# Changing an Antibody Fv Against a Ferric Uptake Regulator Family Protein

The target is a ferric uptake regulator family protein from Priestia koreensis; the sequence shown may be one domain of it.

Target sequence: MLKTKYLTYLKEKGCNCTPQRTMILSYLNDYGDTFISLRTMMKNIKKQNPHITYRTVQRNIYLFVEIGLLTTMIINGQEGFRLNL

Starting antibody, VH and VL: VH: QVQLPESGPRLVKPSETLSLTCSVSGESISSDFGYWTWIRQHPGKGLEWIGNIEDDGNTDYSPSLKTRLTISIDTSKNQFYLRLNSATAADTAVYYCARDGPIPVNKIFGINAMDVWGQGTTVTVSS VL: DIVMTQSPLSLPVTPGEPASISCRSSQSLRFSYSFTFLDWYLQKPGQSPQLLIYLASYRFSGVPDRFSGSGSGTYFTLKISRVEAEDVGVYYCMQDLGDPYTFGQGTKVEIK

Predicted complex (target, then binder):
């Protein structure tokens, strides 16, 4: 159920739509307007993809913030991430 | 304050298994987004990455060593381990463990780098 | 494997003078505009390696500001603006963009 607008945005920013990136965006899309921490995202992703590394998720989240696909907020002392609407 | 002493036999015979322990103190080995890493340094050569392990047991190995290599972790003992089968003289080196843990880039981001190293232990593979 | 090549391999220095070490990678280490996965380590005589620079240009905590790193593609430089006696040792560049992590051969810095 990943919206094509996010994949189009990646392409426009010169980023490949890799399986890892598509998977990360899919989890964020399921959270809608809710900010989710990297820790919670990692736990959910590892349930279905146990071989993915913390570094793969972390680096791509930071890339997504850099290119404007994600926004961040500090919630209860913890950094959260959400897709830009 | 975080310390990573390595321990294990200093002499290993050819064809036997090289086994080392890294004992982590001053921090839980179950840290967020951390990797627990083995590095070695051959005589007269530079540093070589061996592999790393996450607290859930997920491993990543150097392709040149992968067929002989096992890295494991015991979070209850705050230790992680190196096992290298079928040792040869080419495995003679100083072995280091390291914390490859997130360090701040700014208030928002942290990235992994090897910011804490053990003191190193010399392993000689010889008859 | 990404090959890391350092130059020079031996660098005799006079205290108080600048020093420069280069590192070349066999492919770009740039992940994004902000992130280039090149680190620098120093191994002082008789000691374990210690992190100096990460992300090509960020000084690790406690590293004196006479150390600086630059580069963003396949060519990287570590500079020491004024060498001190405590700066002797072997300097290594390292990449962790891709597996396996790989190090340069090392540059031995020593007082002449």
């Amino acid at each position: 159920m990943l919206k094509t607008k996010y994949l189009t945005y990646l392409k426009e920013k010169g980023c490949n739509c890799t399986p890892q990136r598509t998977m990360i965006l899919s989890y964020l899309n399921d959270y809608g307007d809710t900010f989710i921490s990297l820790r919670t995202m990692m736990k959910n992703i590892k349930k279905q993809n146990p071989h993915i590394t913390y570094r793969t998720v972390q680096r791509n989240i930071y890339l997504f913030v850099e290119i404007g696909l994600l926004t961040t907020m500090i919630i209860n002392g913890q950094e959260g991430f959400r897709l830009n609407l | 304050q975080v310390q990573l002493p390595e321990s294990g036999p200093r002499l290993v015979k050819p064809s036997e298994t090289l086994s080392l322990t890294c004992s982590v103190s001053g921090e839980s080995i179950s840290s967020d987004f951390g990797y627990w890493t083995w590095i070695r340094q051959h005589p007269g050569k530079g540093l070589e990455w061996i592999g790393n392990i996450e607290d859930d047991g997920n491993t990543d190995y150097s392709p040149s060593l992968k067929t002989r290599l096992t890295i494991s972790i015991d979070t209850s003992k705050n230790q992680f381990y190196l096992r290298l089968n079928s040792a040869t003289a080419a495995d003679t080196a100083v072995y280091y463990c390291a914390r490859d843990g997130p360090i701040p880039v700014n208030k928002i981001f942290g990235i992994n780098a090897m910011d804490v190293w053990g003191q190193g232990t010399t392993v000689t593979v010889s008859s | 494997d990404i090959v890391m090549t350092q130059s020079p391999l031996s660098l005799p220095v006079t205290p108080g003078e600048p020093a420069s070490i280069s590192c070349r990678s066999s492919q770009s280490l740039r992940f994004s505009y902000s992130f280039t996965f090149l680190d620098w380590y120093l191994q002082k005589p008789g000691q374990s390696p210690q992190l100096l620079i990460y992300l090509a240009s960020y000084r690790f905590s406690g590293v004196p500001d006479r150390f600086s790193g630059s580069g963003s593609g396949t060519y990287f430089t570590l500079k020491i603006s004024r060498v001190e006696a405590e700066d002797v040792g072997v300097y290594y560049c390292m990449q962790d963009l891709g597996d396996p992590y790989t190090f340069g051969q090392g540059t031995k810095v020593e007082i002449k």

All structures and outcomes below are computed predictions; none has been measured in a laboratory. Residues are numbered sequentially along each chain.

## 1. VH D32S with VL S32I and VL Y101M

This design carries three mutations to the starting antibody: D to S at position 32 of VH, S to I at position 32 of VL, and Y to M at position 101 of VL. Versus the starting antibody, the triple variant is probably a much weaker binder, so the start remains the best design so far. In the start, VH D32 (CDR-H1) forms a salt bridge with target R39, VL S32 (CDR-L1) hydrogen-bonds to target E66, and VL Y101 (CDR-L3) hydrogen-bonds to target R55. The model cannot place the variant reliably, so its new contacts cannot be read. A likely reason for the drop is lost polar pairing: S has no charge to offer R39, and the side chains of I and M cannot hydrogen-bond. The three effects cannot be separated.

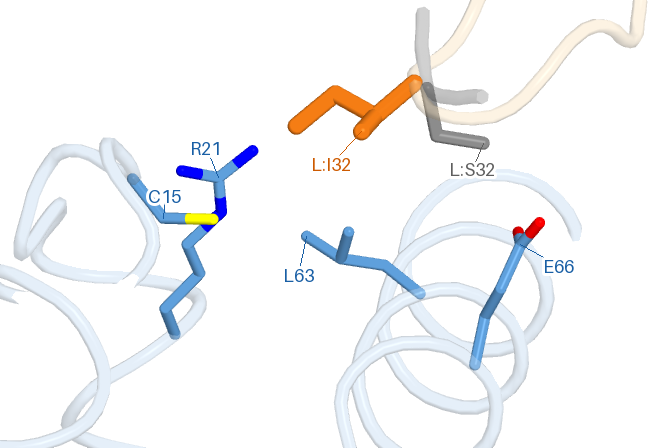
VL S32I near target residues C15, R21, L63 and E66, with the old side chain in gray, the new one in orange and the target in blue. These views use one predicted model apiece and draw its polar contacts as dashes; some don't hold up in repeat predictions, and the text doesn't count them.

## 2. VH D55A with VL F31W and VL D96E

The mutations here are D to A at position 55 of VH, F to W at position 31 of VL, and D to E at position 96 of VL. Predicted binding after these changes is weaker, and the starting antibody is kept. VH D55 (CDR-H2) hydrogen-bonds to target Y54, but A55 makes no lasting contact. VL F31 (CDR-L1) packs against target R59, N60 and L63; W31 keeps the first two, loses L63 and gains a hydrogen bond to the backbone of R59. VL E96 (CDR-L3) keeps its backbone hydrogen bond to R59 but not the salt bridges that D96 makes with R55 and R59. VH E54 also stops packing on Y54. The interface probably suffers from these combined losses, but the share of each mutation is unknown.

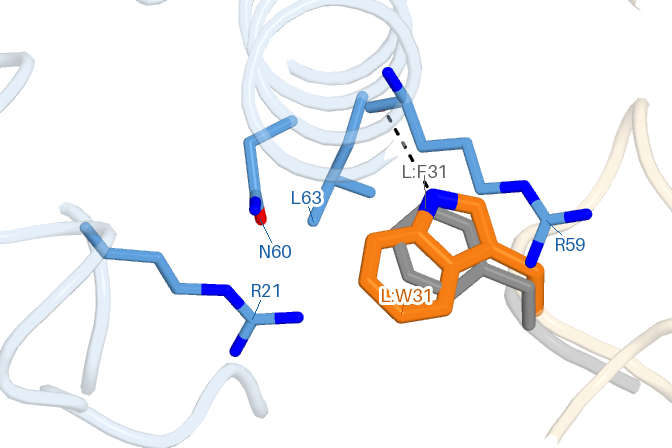
VL F31W near target residues R21, R59, N60 and L63.

## 3. VH G110Q

A single mutation changes G to Q at position 110 of VH, in CDR-H3. If this design is tested, it should come out ahead of the starting antibody, and it becomes the best design so far. The backbone of residue 110 hydrogen-bonds to target Q58 and Y62 both before and after, so the longer side chain is tolerated without disturbing that link. The only listed gain lies elsewhere, where VH N58 now packs on target H51. No new contact from the Q110 side chain appears, so the contacts do not really explain the improvement.

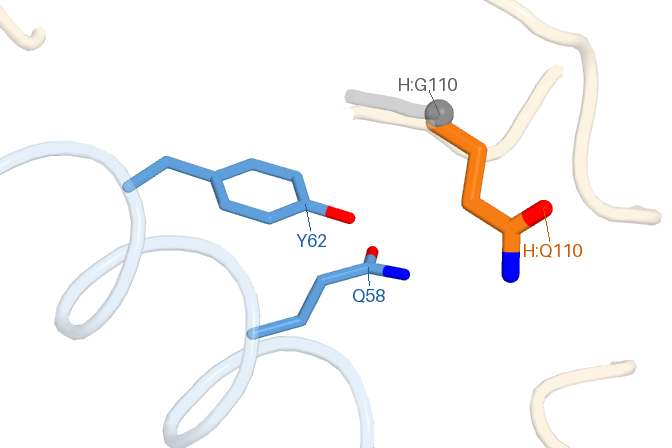
VH G110Q near target residues Q58 and Y62.

## 4. VH I108L with VH I111A and VL D96T

Built on the Q110 design, this one combines I to L at position 108 of VH, I to A at position 111 of VH, and D to T at position 96 of VL. Together the mutations are predicted to compromise affinity for the target severely, and they are not carried forward. VH I108 (CDR-H3) packs on target T72, I74, E79 and F81, whereas L108 reaches only T72 and E79. VH I111 grazes target Q58, and A111 has no lasting contact. VL T96 keeps hydrogen bonds to R59 but has no charge for a salt bridge. The Q110 backbone also loses its hydrogen bond to Q58. Reduced hydrophobic packing by CDR-H3 may contribute, though no one mutation can be blamed.

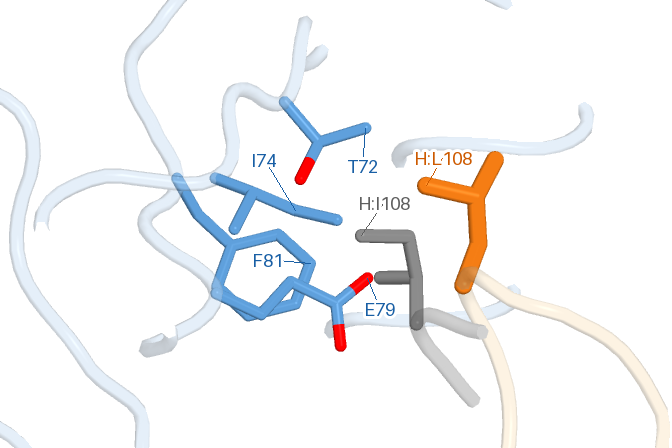
VH I108L near target residues T72, I74, E79 and F81.

## 5. VH Y35H with VH F109M and VL F31Q

Three mutations are made to the Q110 design: Y to H at position 35 of VH, F to M at position 109 of VH, and F to Q at position 31 of VL. Versus the best design so far, this variant is probably far weaker, so Q110 alone is retained. VH Y35 (CDR-H1) packs on target Y54 and R55 and hydrogen-bonds to their backbones; H35 only packs on Y54. VH M109 (CDR-H3) still packs on Y62 and V65, as F109 does. VL Q31 trades packing on R59 and L63 for a hydrogen bond to the backbone of R59. Around them, VH F33 loses M42, E54 loses T53, and D55 loses its hydrogen bond to Y54. The loss of aromatic side chains is a plausible cause, but the mutations are not separated.

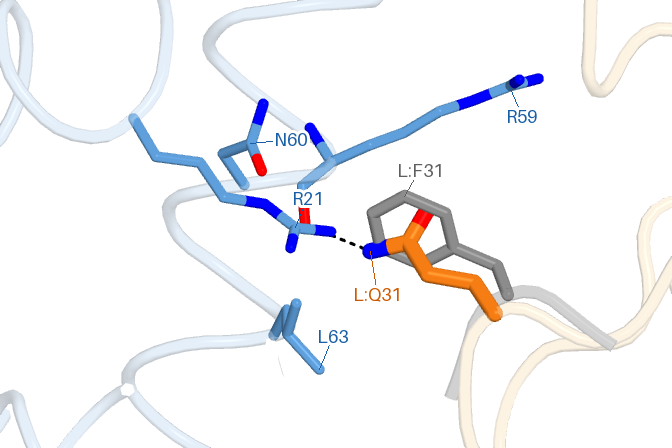
VL F31Q near target residues R21, R59, N60 and L63.

## 6. VH F33M

This design changes F to M at position 33 of VH, in CDR-H1. Predicted binding is about the same as for the best design so far, which stays unchanged. F33 packs on target L38, M42 and Y54, while M33 settles into no lasting contact. VH D32 next door gains packing on target R39, which may offset part of the loss. The contacts alone would suggest a cost, and they do not explain why none is predicted.

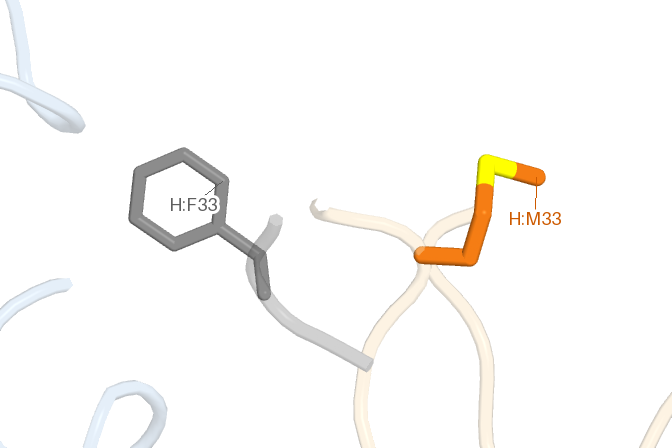
VH F33M, with the old binder laid onto the new pose and no target residue close enough to be drawn.

## 7. VL F31V

Here F becomes V at position 31 of VL, in CDR-L1, with nothing else altered. If tested, this design should come out well behind the best design so far, and the mutation is dropped. F31 packs on target R59 and L63. With V31 the model finds no dependable placement of the antibody, so replacement contacts cannot be described. V is smaller than F and lacks its aromatic ring, so it probably cannot fill the same space between R59 and L63.

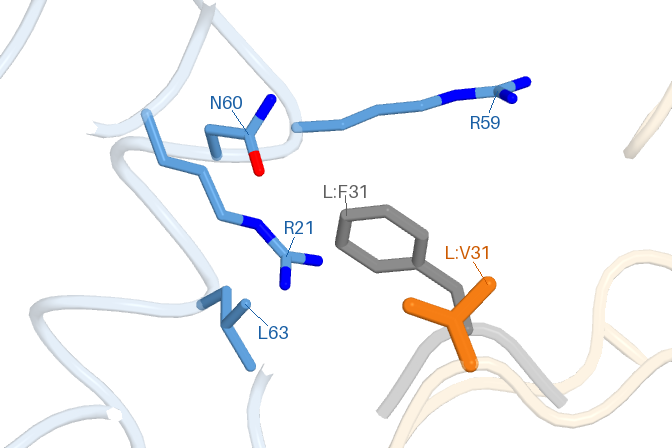
VL F31V, with the variant laid onto the earlier design's pose, near target residues R21, R59, N60 and L63.

## 8. VL S32M

The mutation is S to M at position 32 of VL, in CDR-L1. It is predicted to compromise affinity for the target heavily, so S32 is kept. S32 hydrogen-bonds to target E66; M32 packs on L63 instead. The neighboring VL Y33 gains packing on E66 and I67, while VH E54 loses a hydrogen bond to the backbone of Y54. The likely reason is that M, a larger and nonpolar side chain, cannot replace the hydrogen bond to the charged E66, and the added packing does not make up for it.

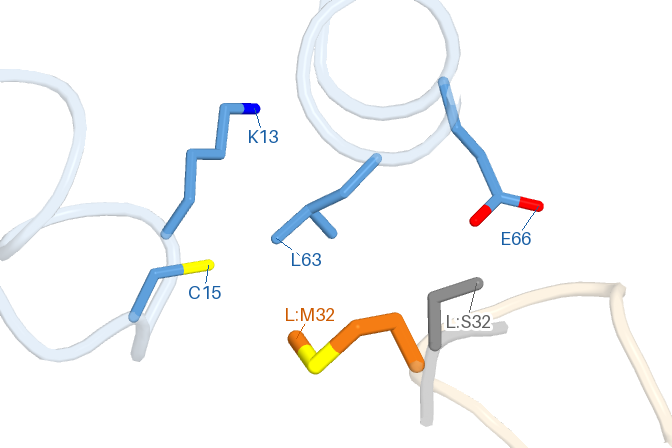
VL S32M near target residues K13, C15, L63 and E66.

## 9. VH K107R

This design has K to R at position 107 of VH, in CDR-H3. Versus the best design so far, it is probably an equally good binder, give or take, and the best design so far does not change. Both K107 and R107 only brush against target I74, and VH D32 gains packing on target R39. K and R are both long and positively charged, so a small effect is unsurprising at a position with so little contact.

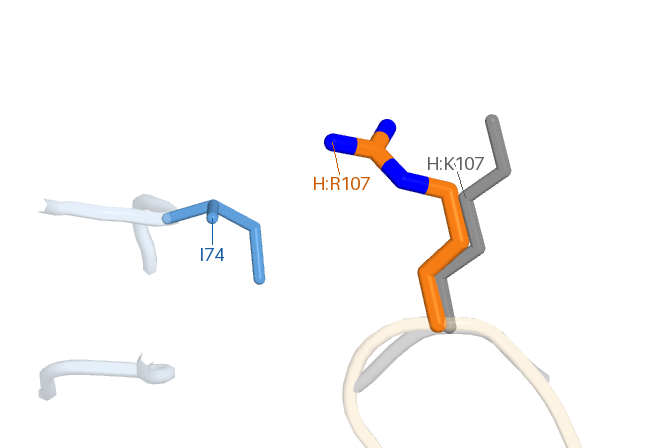
VH K107R near target residue I74.

## 10. VH T59A with VH D60S and VH N112F

Three VH mutations are added to the Q110 design: T to A at position 59 and D to S at position 60, both in CDR-H2, and N to F at position 112 in CDR-H3. Predicted binding is stronger, and all three are carried forward with Q110 as the best design so far. Neither residue 59 nor residue 60 has a lasting target contact, before or after. At position 112, N only grazes target R55 and Q58, whereas F packs on Y54, R55 and Q58. The larger aromatic side chain is the most visible source of new contact and may account for the gain, but the three mutations are not tested apart.

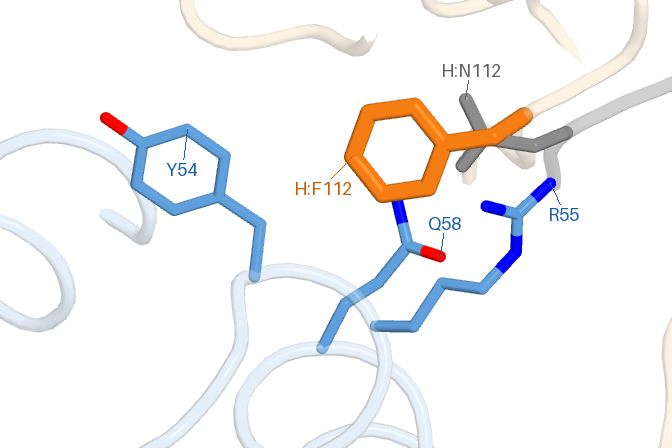
VH N112F near target residues Y54, R55 and Q58.

## 11. VL L97F

On this updated design, L becomes F at position 97 of VL, in CDR-L3. If tested, it should come out roughly level with the best design so far, which is left as it is. The backbone of L97 hydrogen-bonds to target R59; F97 loses that bond and just touches R59. The extra size and aromaticity bring no firm new packing, and the loss of one backbone bond appears to be absorbed by the rest of the interface.

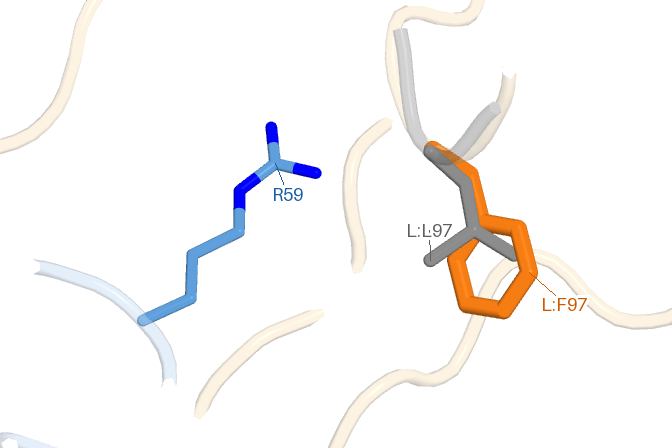
VL L97F near target residue R59.

## 12. VL D96S

D is changed to S at position 96 of VL, in CDR-L3. The mutation is predicted to largely spare affinity for the target, but it brings no gain and is not adopted. D96 packs on target R55, forms salt bridges with R55 and R59, and hydrogen-bonds to R59 through its backbone. S96 keeps only the backbone hydrogen bond. S is uncharged, so the salt bridges must go, yet little predicted binding goes with them. The surviving backbone bond may be the more important part of this contact.

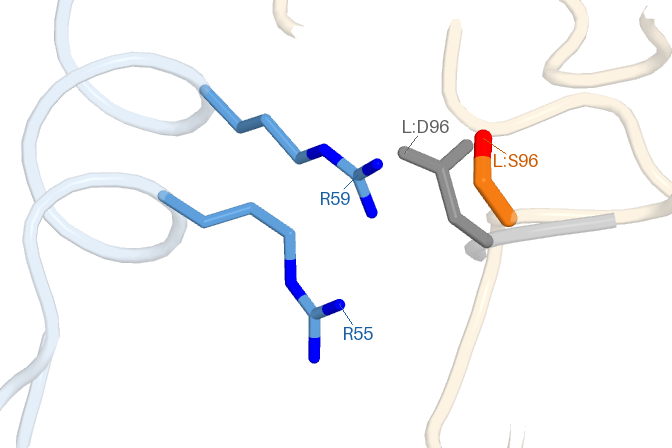
VL D96S near target residues R55 and R59.

## 13. VH S31T with VL S32R and VL L97R

This design joins S to T at position 31 of VH, S to R at position 32 of VL, and L to R at position 97 of VL. Versus the best design so far, it is probably a much weaker binder, and none of the three is kept. VH S31 (CDR-H1) hydrogen-bonds to target R39 through its backbone, VL S32 hydrogen-bonds to target E66, and the backbone of VL L97 hydrogen-bonds to target R59. The model gives no trustworthy placement for the variant, so the fate of these bonds is unclear. One possible problem is R97, which brings a positive charge close to the positively charged R59, but the combination does not isolate it.

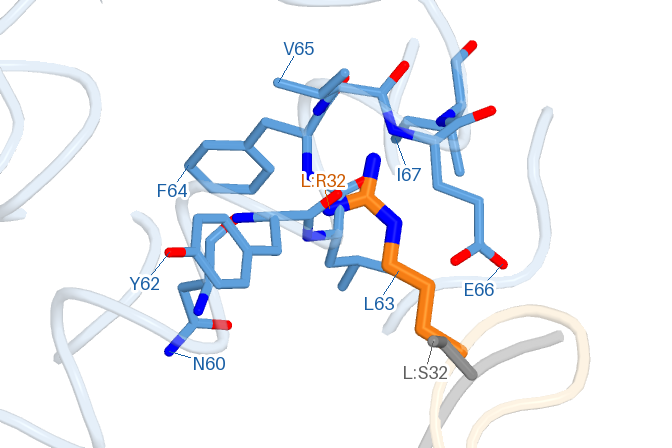
VL S32R, with the variant laid onto the earlier design's pose, near target residues N60, Y62, L63, F64, V65, E66 and I67.

## 14. VH P102N

The mutation is P to N at position 102 of VH, in CDR-H3. Predicted binding is about the same, so P102 remains. P102 has no lasting contact with the target, whereas N102 hydrogen-bonds to target Q58. The polar side chain of N makes that bond possible, but the contacts do not show why it adds no predicted strength.

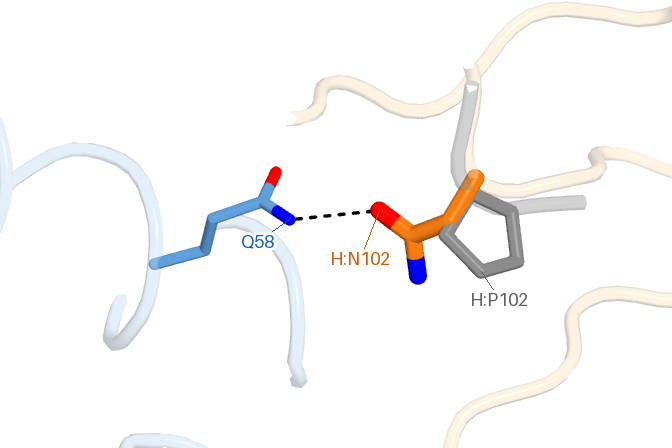
VH P102N near target residue Q58.

## 15. VH N58L

Here N becomes L at position 58 of VH, in CDR-H2. If tested, this design should come out about level with the best design so far, which again stays in place. N58 hydrogen-bonds to the backbones of target H51 and I52 and packs on H51. L58 cannot hydrogen-bond through its side chain, but it packs on H51 and T53. Hydrophobic contact probably compensates for the lost polar contact, leaving little net change.

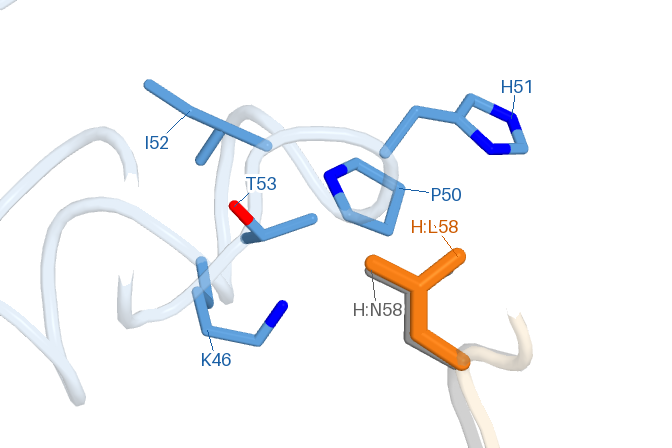
VH N58L near target residues K46, P50, H51, I52 and T53.

## 16. VL S32D with VL Y33R and VL S34Y

Three neighboring CDR-L1 residues change in VL: S to D at position 32, Y to R at position 33, and S to Y at position 34. Together they are predicted to compromise affinity for the target severely, and the original loop is retained. Before, all three residues hydrogen-bond to target E66, with Y33 using its backbone and S34 both its backbone and side chain. Afterward, D32 forms a salt bridge with target R21 and packs on C15 and L63, R33 hydrogen-bonds to the backbone of K13, and Y34 packs on L63, E66 and I67. VL F35 also gains packing on E66. The new contacts are numerous, yet they probably do not replace the lost hydrogen bonding to E66. The individual contributions remain unknown.

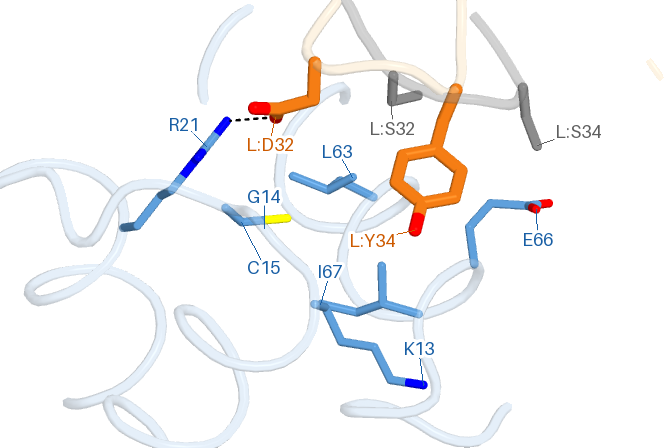
VL S32D and S34Y, with the old binder laid onto the new pose, near target residues K13, G14, C15, R21, L63, E66 and I67.

## 17. VL S34R

This design makes only the change from S to R at position 34 of VL, in CDR-L1. Versus the best design so far, it is probably about as good a binder, and S34 is kept. S34 hydrogen-bonds to target E66 through both backbone and side chain. R34 keeps the backbone bond and packs on E66 with its side chain. The positive charge of R is compatible with the negative charge of E66, which may help explain why the swap is tolerated.

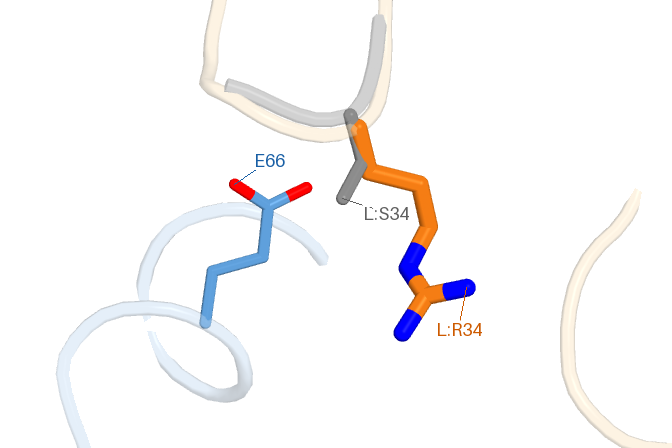
VL S34R near target residue E66.

## The best design overall

The best design overall is the one from section 10. It differs from the starting antibody by G110Q, T59A, D60S and N112F, all in VH, and is predicted to bind better than the start.

Final antibody, VH and VL: VH: QVQLPESGPRLVKPSETLSLTCSVSGESISSDFGYWTWIRQHPGKGLEWIGNIEDDGNASYSPSLKTRLTISIDTSKNQFYLRLNSATAADTAVYYCARDGPIPVNKIFQIFAMDVWGQGTTVTVSS VL: DIVMTQSPLSLPVTPGEPASISCRSSQSLRFSYSFTFLDWYLQKPGQSPQLLIYLASYRFSGVPDRFSGSGSGTYFTLKISRVEAEDVGVYYCMQDLGDPYTFGQGTKVEIK

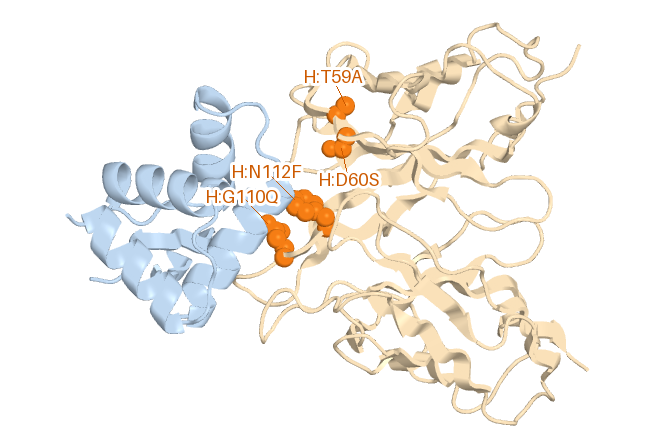
The whole final complex, with the target in pale blue, the binder in pale orange and the side chains that differ from the start as orange spheres.

## What this target wants from a binder

The predictions favor a small polar side chain at VL 32, facing target E66. S does this job; M alone is predicted to be much worse, and I, R and D all appear in designs that fall far behind, though with other mutations. At VL 31, they favor a large aromatic side chain against R59 and L63. V alone fails badly, while W and Q appear only in weaker combinations.

In CDR-H3, an aromatic residue at VH 112 is a promising way to cover Y54, R55 and Q58, with the caution that F112 arrived alongside two other mutations. Q at VH 110 is favored on its own, for reasons the contacts leave open. I108 is best kept against the target's strand residues, and Y35 against Y54 and R55, although their replacements were tested only in combinations.

Acidic VH residues face basic target residues: D32 pairs with R39, E54 and D56 with K46, and D100 with R55. Keeping these charges is sensible, but no single mutation tests them.

Other positions look more forgiving. VH 33 accepts M, VH 58 accepts L, VH 102 accepts N, VH 107 accepts R, VL 34 accepts R, VL 96 accepts S and VL 97 accepts F, all with little predicted change. What to avoid is trading the hydrogen bond at VL 32 for greasy bulk, shrinking the aromatic residue at VL 31, or assuming that each added contact strengthens binding.